How does a protein hold on to a surface made mostly of loops, where acids and amides lie side by side with oily groups? Polar atoms that give up water need new partners, while hydrocarbon needs a close fit. That was the problem posed by a site on DivK, a polar-differentiation response regulator from Pseudoalteromonas. All structures and changes in binding described here were computed, and none was checked by experiment.

The target sequence was: MCEEQTITPPDLNHLSILIAEDNALNTVIIKAMMEATNATLHFVTNGADAVEQFTALSPDLILMDIQIPKMDGMEACRRIKSENADVPIIAITANMMKNDVLNYHRIGFNSHIAKPIDKNVLYKTLKGFVDNSNVLDD

The starting binder, a nanobody, was: EVQLQESGGGLVQAGGSLRLSCAASGSIFRLSSVGWYRQAPGKQREVVAVIKALGSTEYVDSVKGRFTISRDNAKNTVYLQMNSLKPEDTAVYYCNVKPGFPDGPEEWGKGTLVTVSS

Backbone model:
Amino acid sequence: MCEEQTITPPDLNHLSILIAEDNALNTVIIKAMMEATNATLHFVTNGADAVEQFTALSPDLILMDIQIPKMDGMEACRRIKSENADVPIIAITANMMKNDVLNYHRIGFNSHIAKPIDKNVLYKTLKGFVDNSNVLDD
Amino acid sequence: EVQLQESGGGLVQAGGSLRLSCAASGSIFRLSSVGWYRQAPGKQREVVAVIKALGSTEYVDSVKGRFTISRDNAKNTVYLQMNSLKPEDTAVYYCNVKPGFPDGPEEWGKGTLVTVSS
């Protein structure tokens, strides 16, 4: 069995990242993975706090669990995008059917990550947000 | 929403130096590649220099060794230091911010004129 390609964490020490997750185990796992990036991390446990902290902190990037209490992640994304359409929001979700993915994009999510979170998928996704397609090519 | 404010253009003698600045507003600057493009009269806009979100740089061959791009993420500002200027460098210089994700807002500055006299 070949070992899959391991993706090293990007160095994101210049970024502030807001993470919305209400499950304590998931929070520990995500925190460990994200600390390896050196980003400044802010955690909230519900959608209403995500909207409030977005306004207060102006984060560069948001990781949003879809199923969080008080205000779900879909509504939180909608409200955050109505305030600032430019901030990228990544959905964290167990629901990866084609129709669900199309709906996340329609709502305003810029990308999505399947649960359970795979470290290599997380880092590849984050790298995609800091890579430049604006390069000098032939 | 990203807004770009360019400065530093002007008239300079050949062999001289100029420093262009581009201040960006908004939350996506630190996720974006930032670059300088130029357009001489009657020509297509061409890339001059790009600095990626993670700090790597690329230059068009005609400016290598003379121009240096840098960024200050704390100030959301990108710089282009232009040394040993030539009349061929005369153009309108545009700042560009391009996020790494496909639906991100690419923005262009209004341009700043650089004129290099012989």
């Amino acid at each position: 069995m070949c070992e899959e390609q391991t993706i090293t964490p990007p160095d994101l020490n210049h970024l502030s990242i807001l993470i919305a997750e209400d499950n304590a185990l998931n929070t520990v796992i995500i925190k460990a993975m994200m600390e390896a990036t050196n980003a400044t991390l802010h955690f909230v446990t519900n959608g209403a706090d995500a909207v409030e902290q977005f306004t207060a902190l102006s984060p560069d990037l948001i990781l949003m669990d879809i199923q969080i209490p008080k205000m779900d992640g879909m509504e939180a994304c909608r409200r955050i995008k109505s305030e600032n359409a430019d901030v990228p929001i990544i959905a964290i979700t167990a629901n990866m059917m084609k129709n669900d993915v199309l709906n996340y994009h329609r709502i305003g999510f810029n990308s999505h990550i399947a649960k359970p979170i795979d470290k290599n998928v997380l880092y590849k996704t984050l790298k995609g947000f800091v890579d430049n397609s604006n390069v000098l090519d032939d | 929403e990203v807004q770009l404010q360019e400065s530093g253009g002007g008239l300079v003698q050949a062999g001289g130096s100029l420093r262009l600045s581009c201040a960006a507003s908004g939350s996506i600057f630190r996720l974006s590649s930032v670059g300088w493009y130029r357009q001489a009269p009657g020509k297509q806009r061409e890339v001059v220099a790009v600095i990626k979100a993670l700090g790597s740089t690329e230059y068009v061959d005609s400016v290598k060794g003379r121009f240096t791009i840098s960024r200050d993420n704390a100030k959301n500002t990108v710089y282009l230091q232009m040394n040993s200027l030539k009349p061929e460098d005369t153009a309108v210089y545009y700042c560009n911010v391009k996020p790494g994700f496909p639906d991100g807002p690419e923005e262009w500055g209004k341009g700043t004129l650089v004129t290099v006299s012989s």

Numbering runs sequentially along each chain, with no antibody scheme. Every mutation was in the binder, and each variant was built on and compared with the incumbent, the best design so far.

## Positions 33 and 53

We began with leucine in place of Ser33, which grazed the target's Asn132 and Asn134, and serine in place of Ala53, which rested on its Val130. In this variant, the predicted bond with the target was stronger, making it the incumbent.

Leu33 lay against the target's Asn132 and Val135, with a backbone hydrogen bond to Asn132. Ser53 kept Val130 and added hydrogen bonds to His14 and Asn132. Better packing and satisfied polar groups may both have contributed.

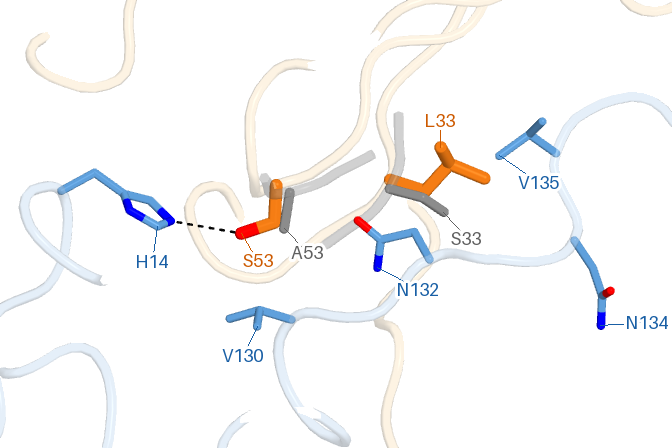
Binder Leu33 and Ser53 appear near target His14, Val130 and Asn132, with old side chains gray, new ones orange and target residues blue. Each close-up shows one of several predicted models, with close polar atoms joined by dashes; the description keeps to bonds found in a majority of the models.

## Positions 28 and 100

Next came threonine in place of both Ile28, which touched the target's Asp86, and Gly100, which brushed its Gly128 and Asn132. Due to this pair, the modelled interaction was severely undermined. No reliable bound arrangement emerged, and the old contacts did not explain why.

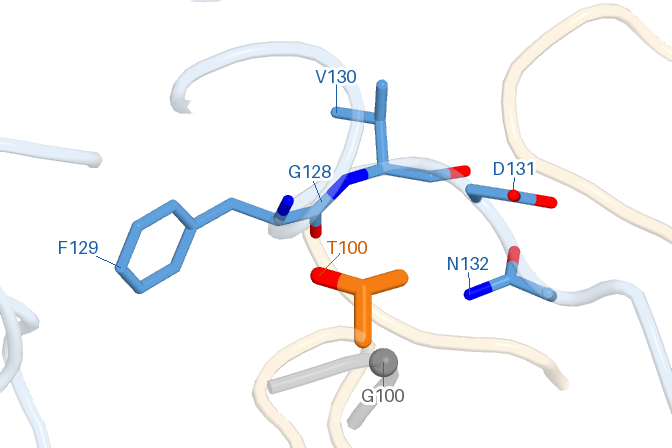
Binder Thr100, overlaid on the earlier pose, is shown with target Gly128 and Asn132.

## Positions 28, 103 and 105

This variant had threonine in place of Ile28, leucine in place of Asp103 and valine in place of Pro105. Ile28 and Pro105 had leaned on the target's Asp86, while Asp103 skimmed its His105. Binding was evaluated for the trio, which was predicted to help, and all three stayed.

Thr28 still met Asp86, Val105 hardly did, and Leu103 settled against the target histidine. The binder's Pro102 gained a backbone hydrogen bond to target Asn110, although its Glu1 lost one to Asp86. Removing a charge near an acidic site and covering the histidine ring plausibly helped, but neither was tested alone.

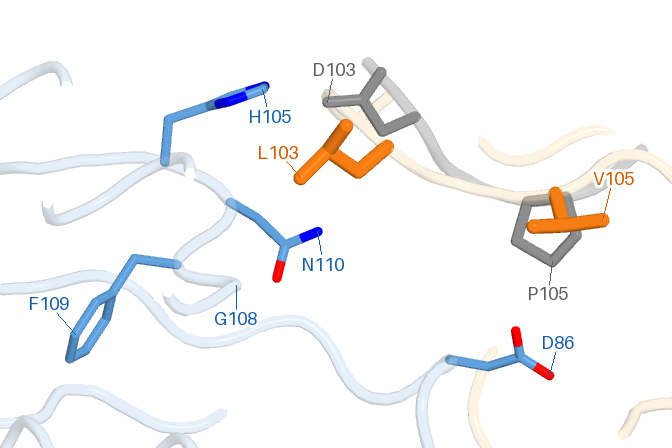
Binder Leu103 and Val105 are drawn with target Asp86, His105 and Asn110.

## Positions 102 and 105

Then came serine in place of Pro102, which contacted the target's Asn110 and Phe129, and tryptophan in place of Val105, which scarcely reached its Asp86. With these mutations, the binder was expected to grip far worse, and it had no dependable pose. Losing proline may have loosened CDR3, the third binding loop, or tryptophan may have been too large.

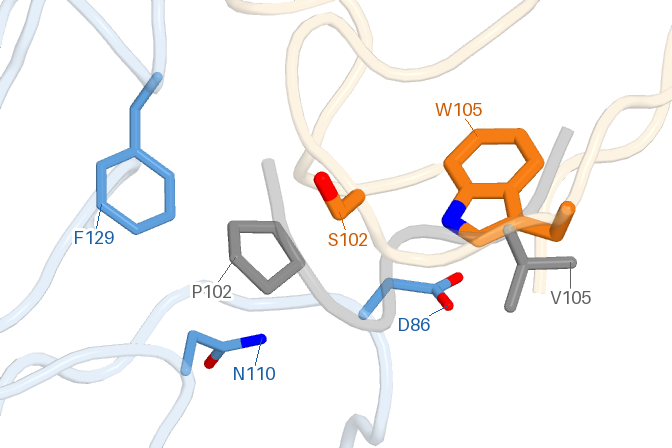
Binder Ser102 and Trp105 are shown with target Asp86, Asn110 and Phe129.

## Positions 27, 28 and 102

Here we had leucine in place of Ser27, lysine in place of Thr28 and asparagine in place of Pro102. On the target, Ser27 had hydrogen-bonded to Asn84 and touched Val87, Thr28 had met Asp86, and Pro102 had contacted Asn110 and Phe129. The combination appeared to impair predicted binding greatly, leaving the placement uncertain. Losing the serine hydroxyl or the proline ring could have outweighed any attraction between lysine and Asp86.

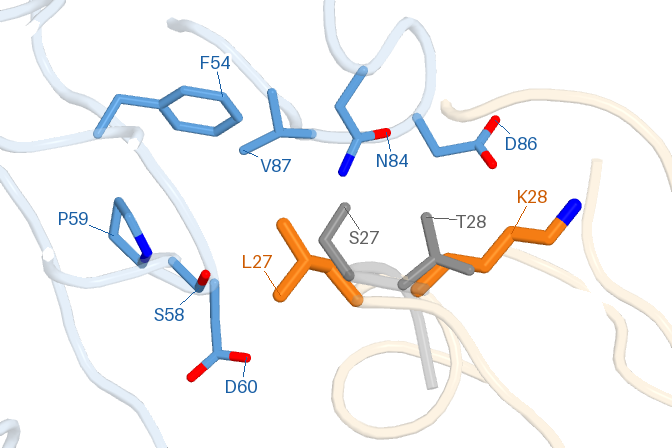
Binder Leu27 and Lys28 appear beside target Asn84, Asp86 and Val87.

## Positions 31 and 100

This variant carried isoleucine in place of Leu31 and threonine in place of Gly100. Leu31 had touched the target's Leu15 and Pro88 and bonded through its backbone to Asn132, while Gly100 made only glancing contacts. In the presence of the pair, computed binding appeared enhanced, and this became the incumbent.

Ile31 now lay on the target's Phe129 and Val130, a natural setting for branched hydrocarbon, and Thr100 hydrogen-bonded to Asn132. Threonines at 28 and 100 had fared badly together earlier, so their effect seemed to depend on the surrounding residues.

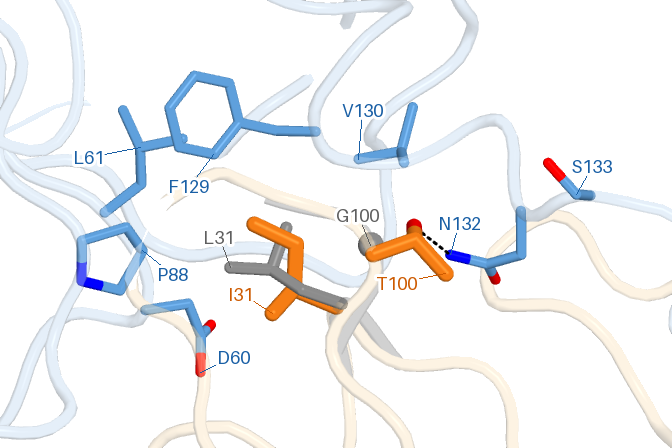
Binder Ile31 and Thr100 are drawn with target Phe129, Val130 and Asn132.

## Positions 52 and 59

Next was leucine in place of Lys52, which lay along the target's Asn132, with valine in place of Tyr59, which grazed its Leu136. In this variant, the predicted bond was much weaker, with no trustworthy pose. Leucine may have suited that polar loop poorly, though valine could also have been responsible.

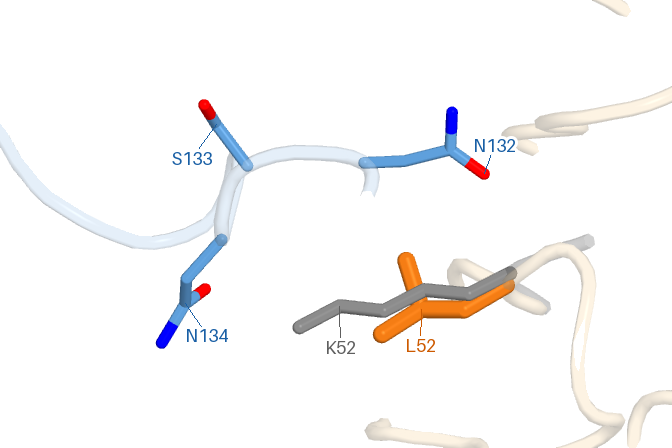
Binder Leu52, overlaid on the earlier pose, is shown with target Asn132 and Asn134.

## Positions 53 and 102

We then saw tryptophan in place of Ser53, which bonded to the target's His14 and Asn132, and aspartate in place of Pro102, which bonded to its Asn110. Due to these mutations, the modelled interaction was badly undermined, and no clear complex formed. Tryptophan probably crowded a snug polar spot, while aspartate exchanged a rigid ring for a charge.

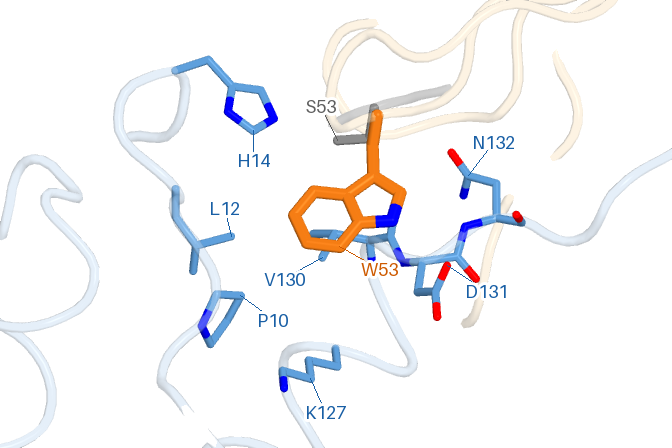
Binder Trp53, overlaid on the earlier pose, is drawn with target His14, Val130 and Asn132.

## Positions 28, 31 and 53

This variant had isoleucine in place of Thr28, phenylalanine in place of Ile31 and alanine in place of Ser53. On the target, these had respectively touched Asp86, covered Phe129 and Val130, and bonded to His14 and Asn132. Binding was evaluated for the set, which was predicted to hurt greatly and gave no settled pose. Ile28 and Ala53 had been accommodated in the starting design, so suspicion fell on the bulky ring, though alanine also removed a bonding hydroxyl.

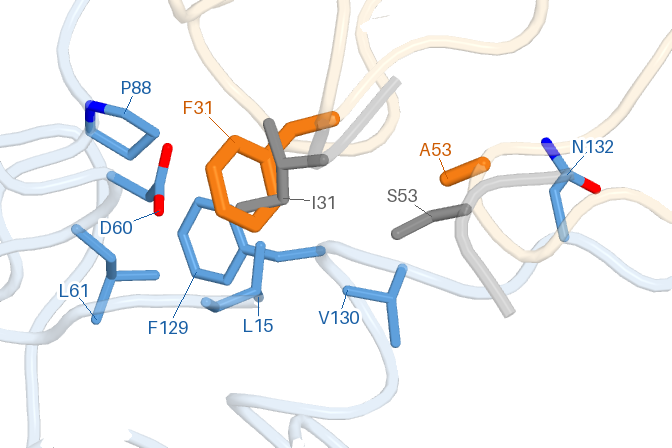
Binder Phe31 and Ala53 appear with target Leu15, Phe129, Val130 and Asn132.

## Positions 27 and 32

Next came arginine in place of Ser27, a hydrogen-bond partner of the target's Asn84, and threonine in place of Ser32, which brushed its Asn132. With these, the binder was expected to grip much worse, and its position was unresolved. Both replacements of Ser27 had now accompanied large losses, hinting that a small hydroxyl suited that spot.

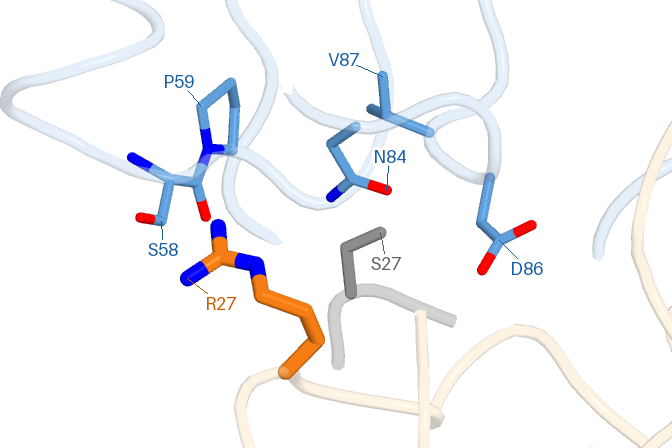
Binder Arg27, overlaid on the earlier pose, is shown with target Asn84 and Asp86.

## Positions 31, 100 and 101

Here were leucine in place of Ile31, tyrosine in place of Thr100 and isoleucine in place of Phe101. Ile31 had covered the target's Phe129 and Val130, Thr100 had bonded to Asn132, and Phe101 had nestled against Pro88, Asn110 and Phe129. The changes appeared to impair predicted binding sharply.

Leu31 resumed its former contacts and Tyr100 reached Phe129, but Ile101 found no lasting partner. The hydrogen bonds from position 100 to target Asn132 and from Pro102 to target Asn110 vanished. Isoleucine probably could not fill the space left by the flat ring.

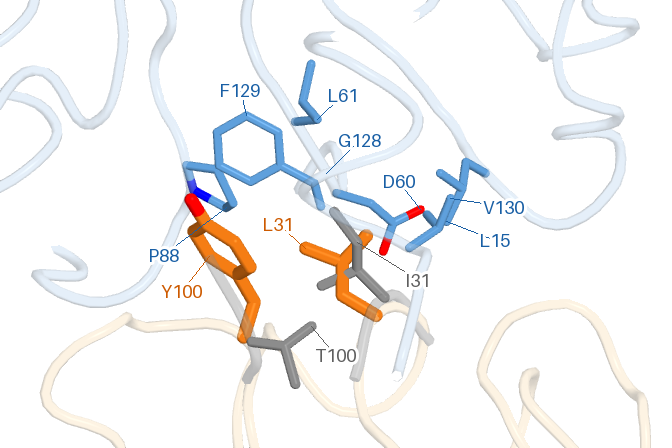
Binder Leu31 and Tyr100 are drawn with target Leu15, Pro88 and Phe129.

## Positions 30 and 102

This variant put serine in place of both Arg30 and Pro102. Arg30 had formed a salt bridge with the target's Asp60 and a backbone hydrogen bond to His14, while Pro102 held Asn110. In the presence of both serines, computed binding appeared greatly diminished, without a credible pose. Losing the charge pair was a likely cause, although every variant lacking Pro102 had also suffered.

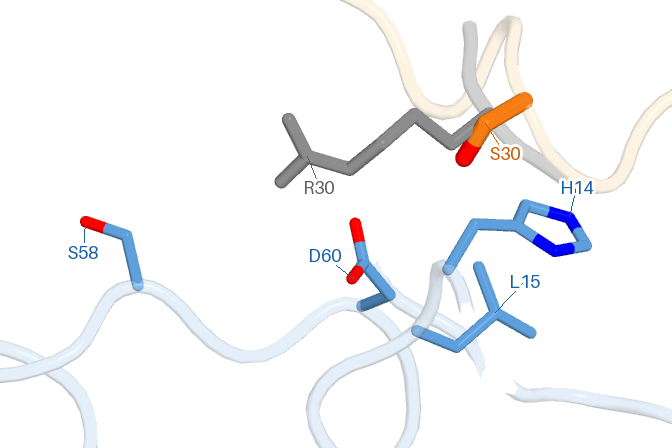
Binder Ser30 is shown with target His14 and Asp60.

## Positions 53 and 101

Then came aspartate in place of Ser53, partner to the target's His14 and Asn132, and serine in place of Phe101, which lay against its Pro88, Asn110 and Phe129. In this variant, the predicted bond was far weaker, and no convincing arrangement remained. Serine presumably left a hydrophobic patch uncovered, while aspartate may have buried a charge beside target Val130.

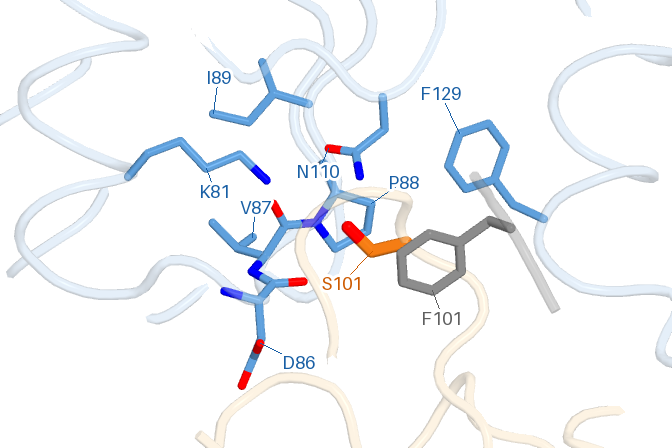
Binder Ser101, overlaid on the earlier pose, appears with target Pro88, Asn110 and Phe129.

## Positions 30 and 54

Next we had tyrosine in place of Arg30, which paired with the target's Asp60, and glutamate in place of Leu54, which rested on its Val130. Due to these mutations, the modelled interaction was heavily undermined, and the pose became unreliable. Either could have been the cause, since tyrosine lacks the positive charge and glutamate is a poor neighbor for valine.

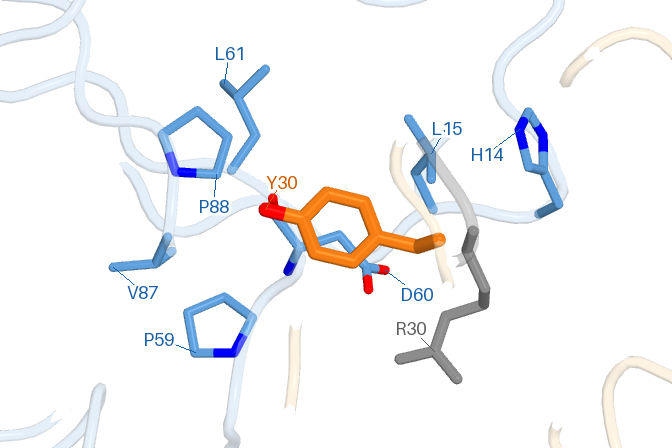
Binder Tyr30, overlaid on the earlier pose, is drawn with target His14 and Asp60.

## Positions 30 and 58

This variant carried leucine in place of Arg30, the partner of target Asp60, and tyrosine in place of Glu58, which touched target Leu136. Binding was evaluated for the pair, which was predicted to hurt severely and yielded no secure placement. Small, aromatic and aliphatic substitutes for Arg30 had all fared badly, suggesting that its charge mattered, though none was tried alone.

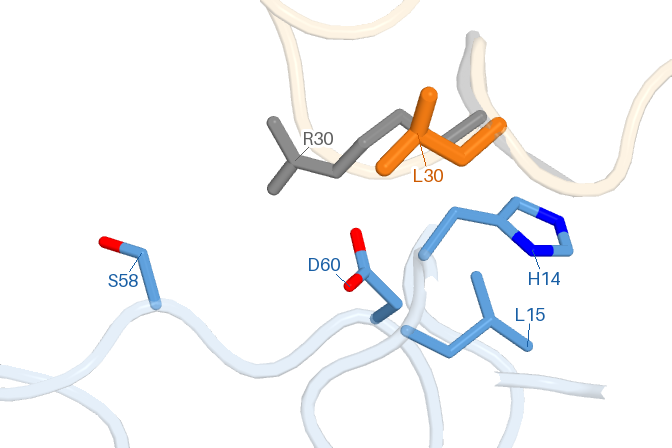
Binder Leu30 appears with target His14, Leu15 and Asp60.

## Positions 58 and 59

We then had alanine in place of Glu58, which lay against the target's Leu136, and arginine in place of Tyr59, which only skimmed it. With these mutations, the binder was expected to grip better, and both were kept.

Ala58 still touched Leu136 and Arg59 barely did. The binder's Ile31 gained a backbone hydrogen bond to target Asn132, while nearby packing was reshuffled. The contacts gave no clear explanation, but both mutations made the binder more positive, which may have suited the target's acidic tail.

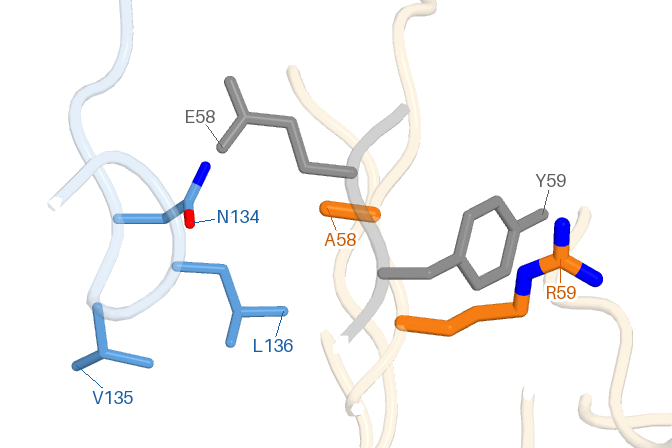
Binder Ala58 and Arg59 are shown with target Asn134, Val135 and Leu136.

## What the target asked for

That variant was the best overall, with a confidently modelled interface and far better predicted binding than the start. It carried Thr28, Ile31, Leu33, Ser53, Ala58, Arg59, Thr100, Leu103 and Val105.

Its sequence was: EVQLQESGGGLVQAGGSLRLSCAASGSTFRISLVGWYRQAPGKQREVVAVIKSLGSTARVDSVKGRFTISRDNAKNTVYLQMNSLKPEDTAVYYCNVKPTFPLGVEEWGKGTLVTVSS

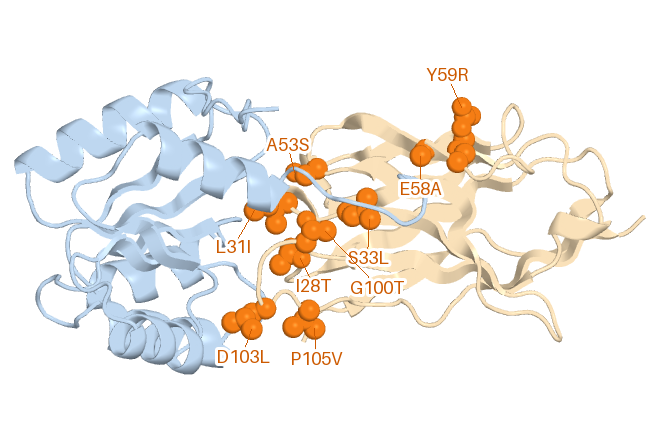
The final complex shows the target in pale blue and the binder in pale orange, with side chains that differ from the start as orange spheres.

Because mutations came in groups, the lessons remained inferences. The predictions favored a positive Arg30 facing the target's Asp60, and small hydroxyls at binder positions 53 and 100, bonding to its His14 and Asn132 respectively. Asn132 was a hub, also engaged by the binder's Ile31, Leu33 and Lys52, and that lysine paired with target Asp137.

They favored aliphatic Ile31 and Leu54 over the target's Phe129 and Val130 patch, aromatic Phe101 against its Pro88 and Phe129, rigid Pro102 at its Asn110, and Leu103 on its His105. Small, uncharged Ala58 sufficed beside target Leu136.

They disfavored large rings at binder positions 31, 53 and 100, acids at 53, 54 and 102, long side chains at 27, and any replacement tried for Arg30, Lys52, Phe101 or Pro102.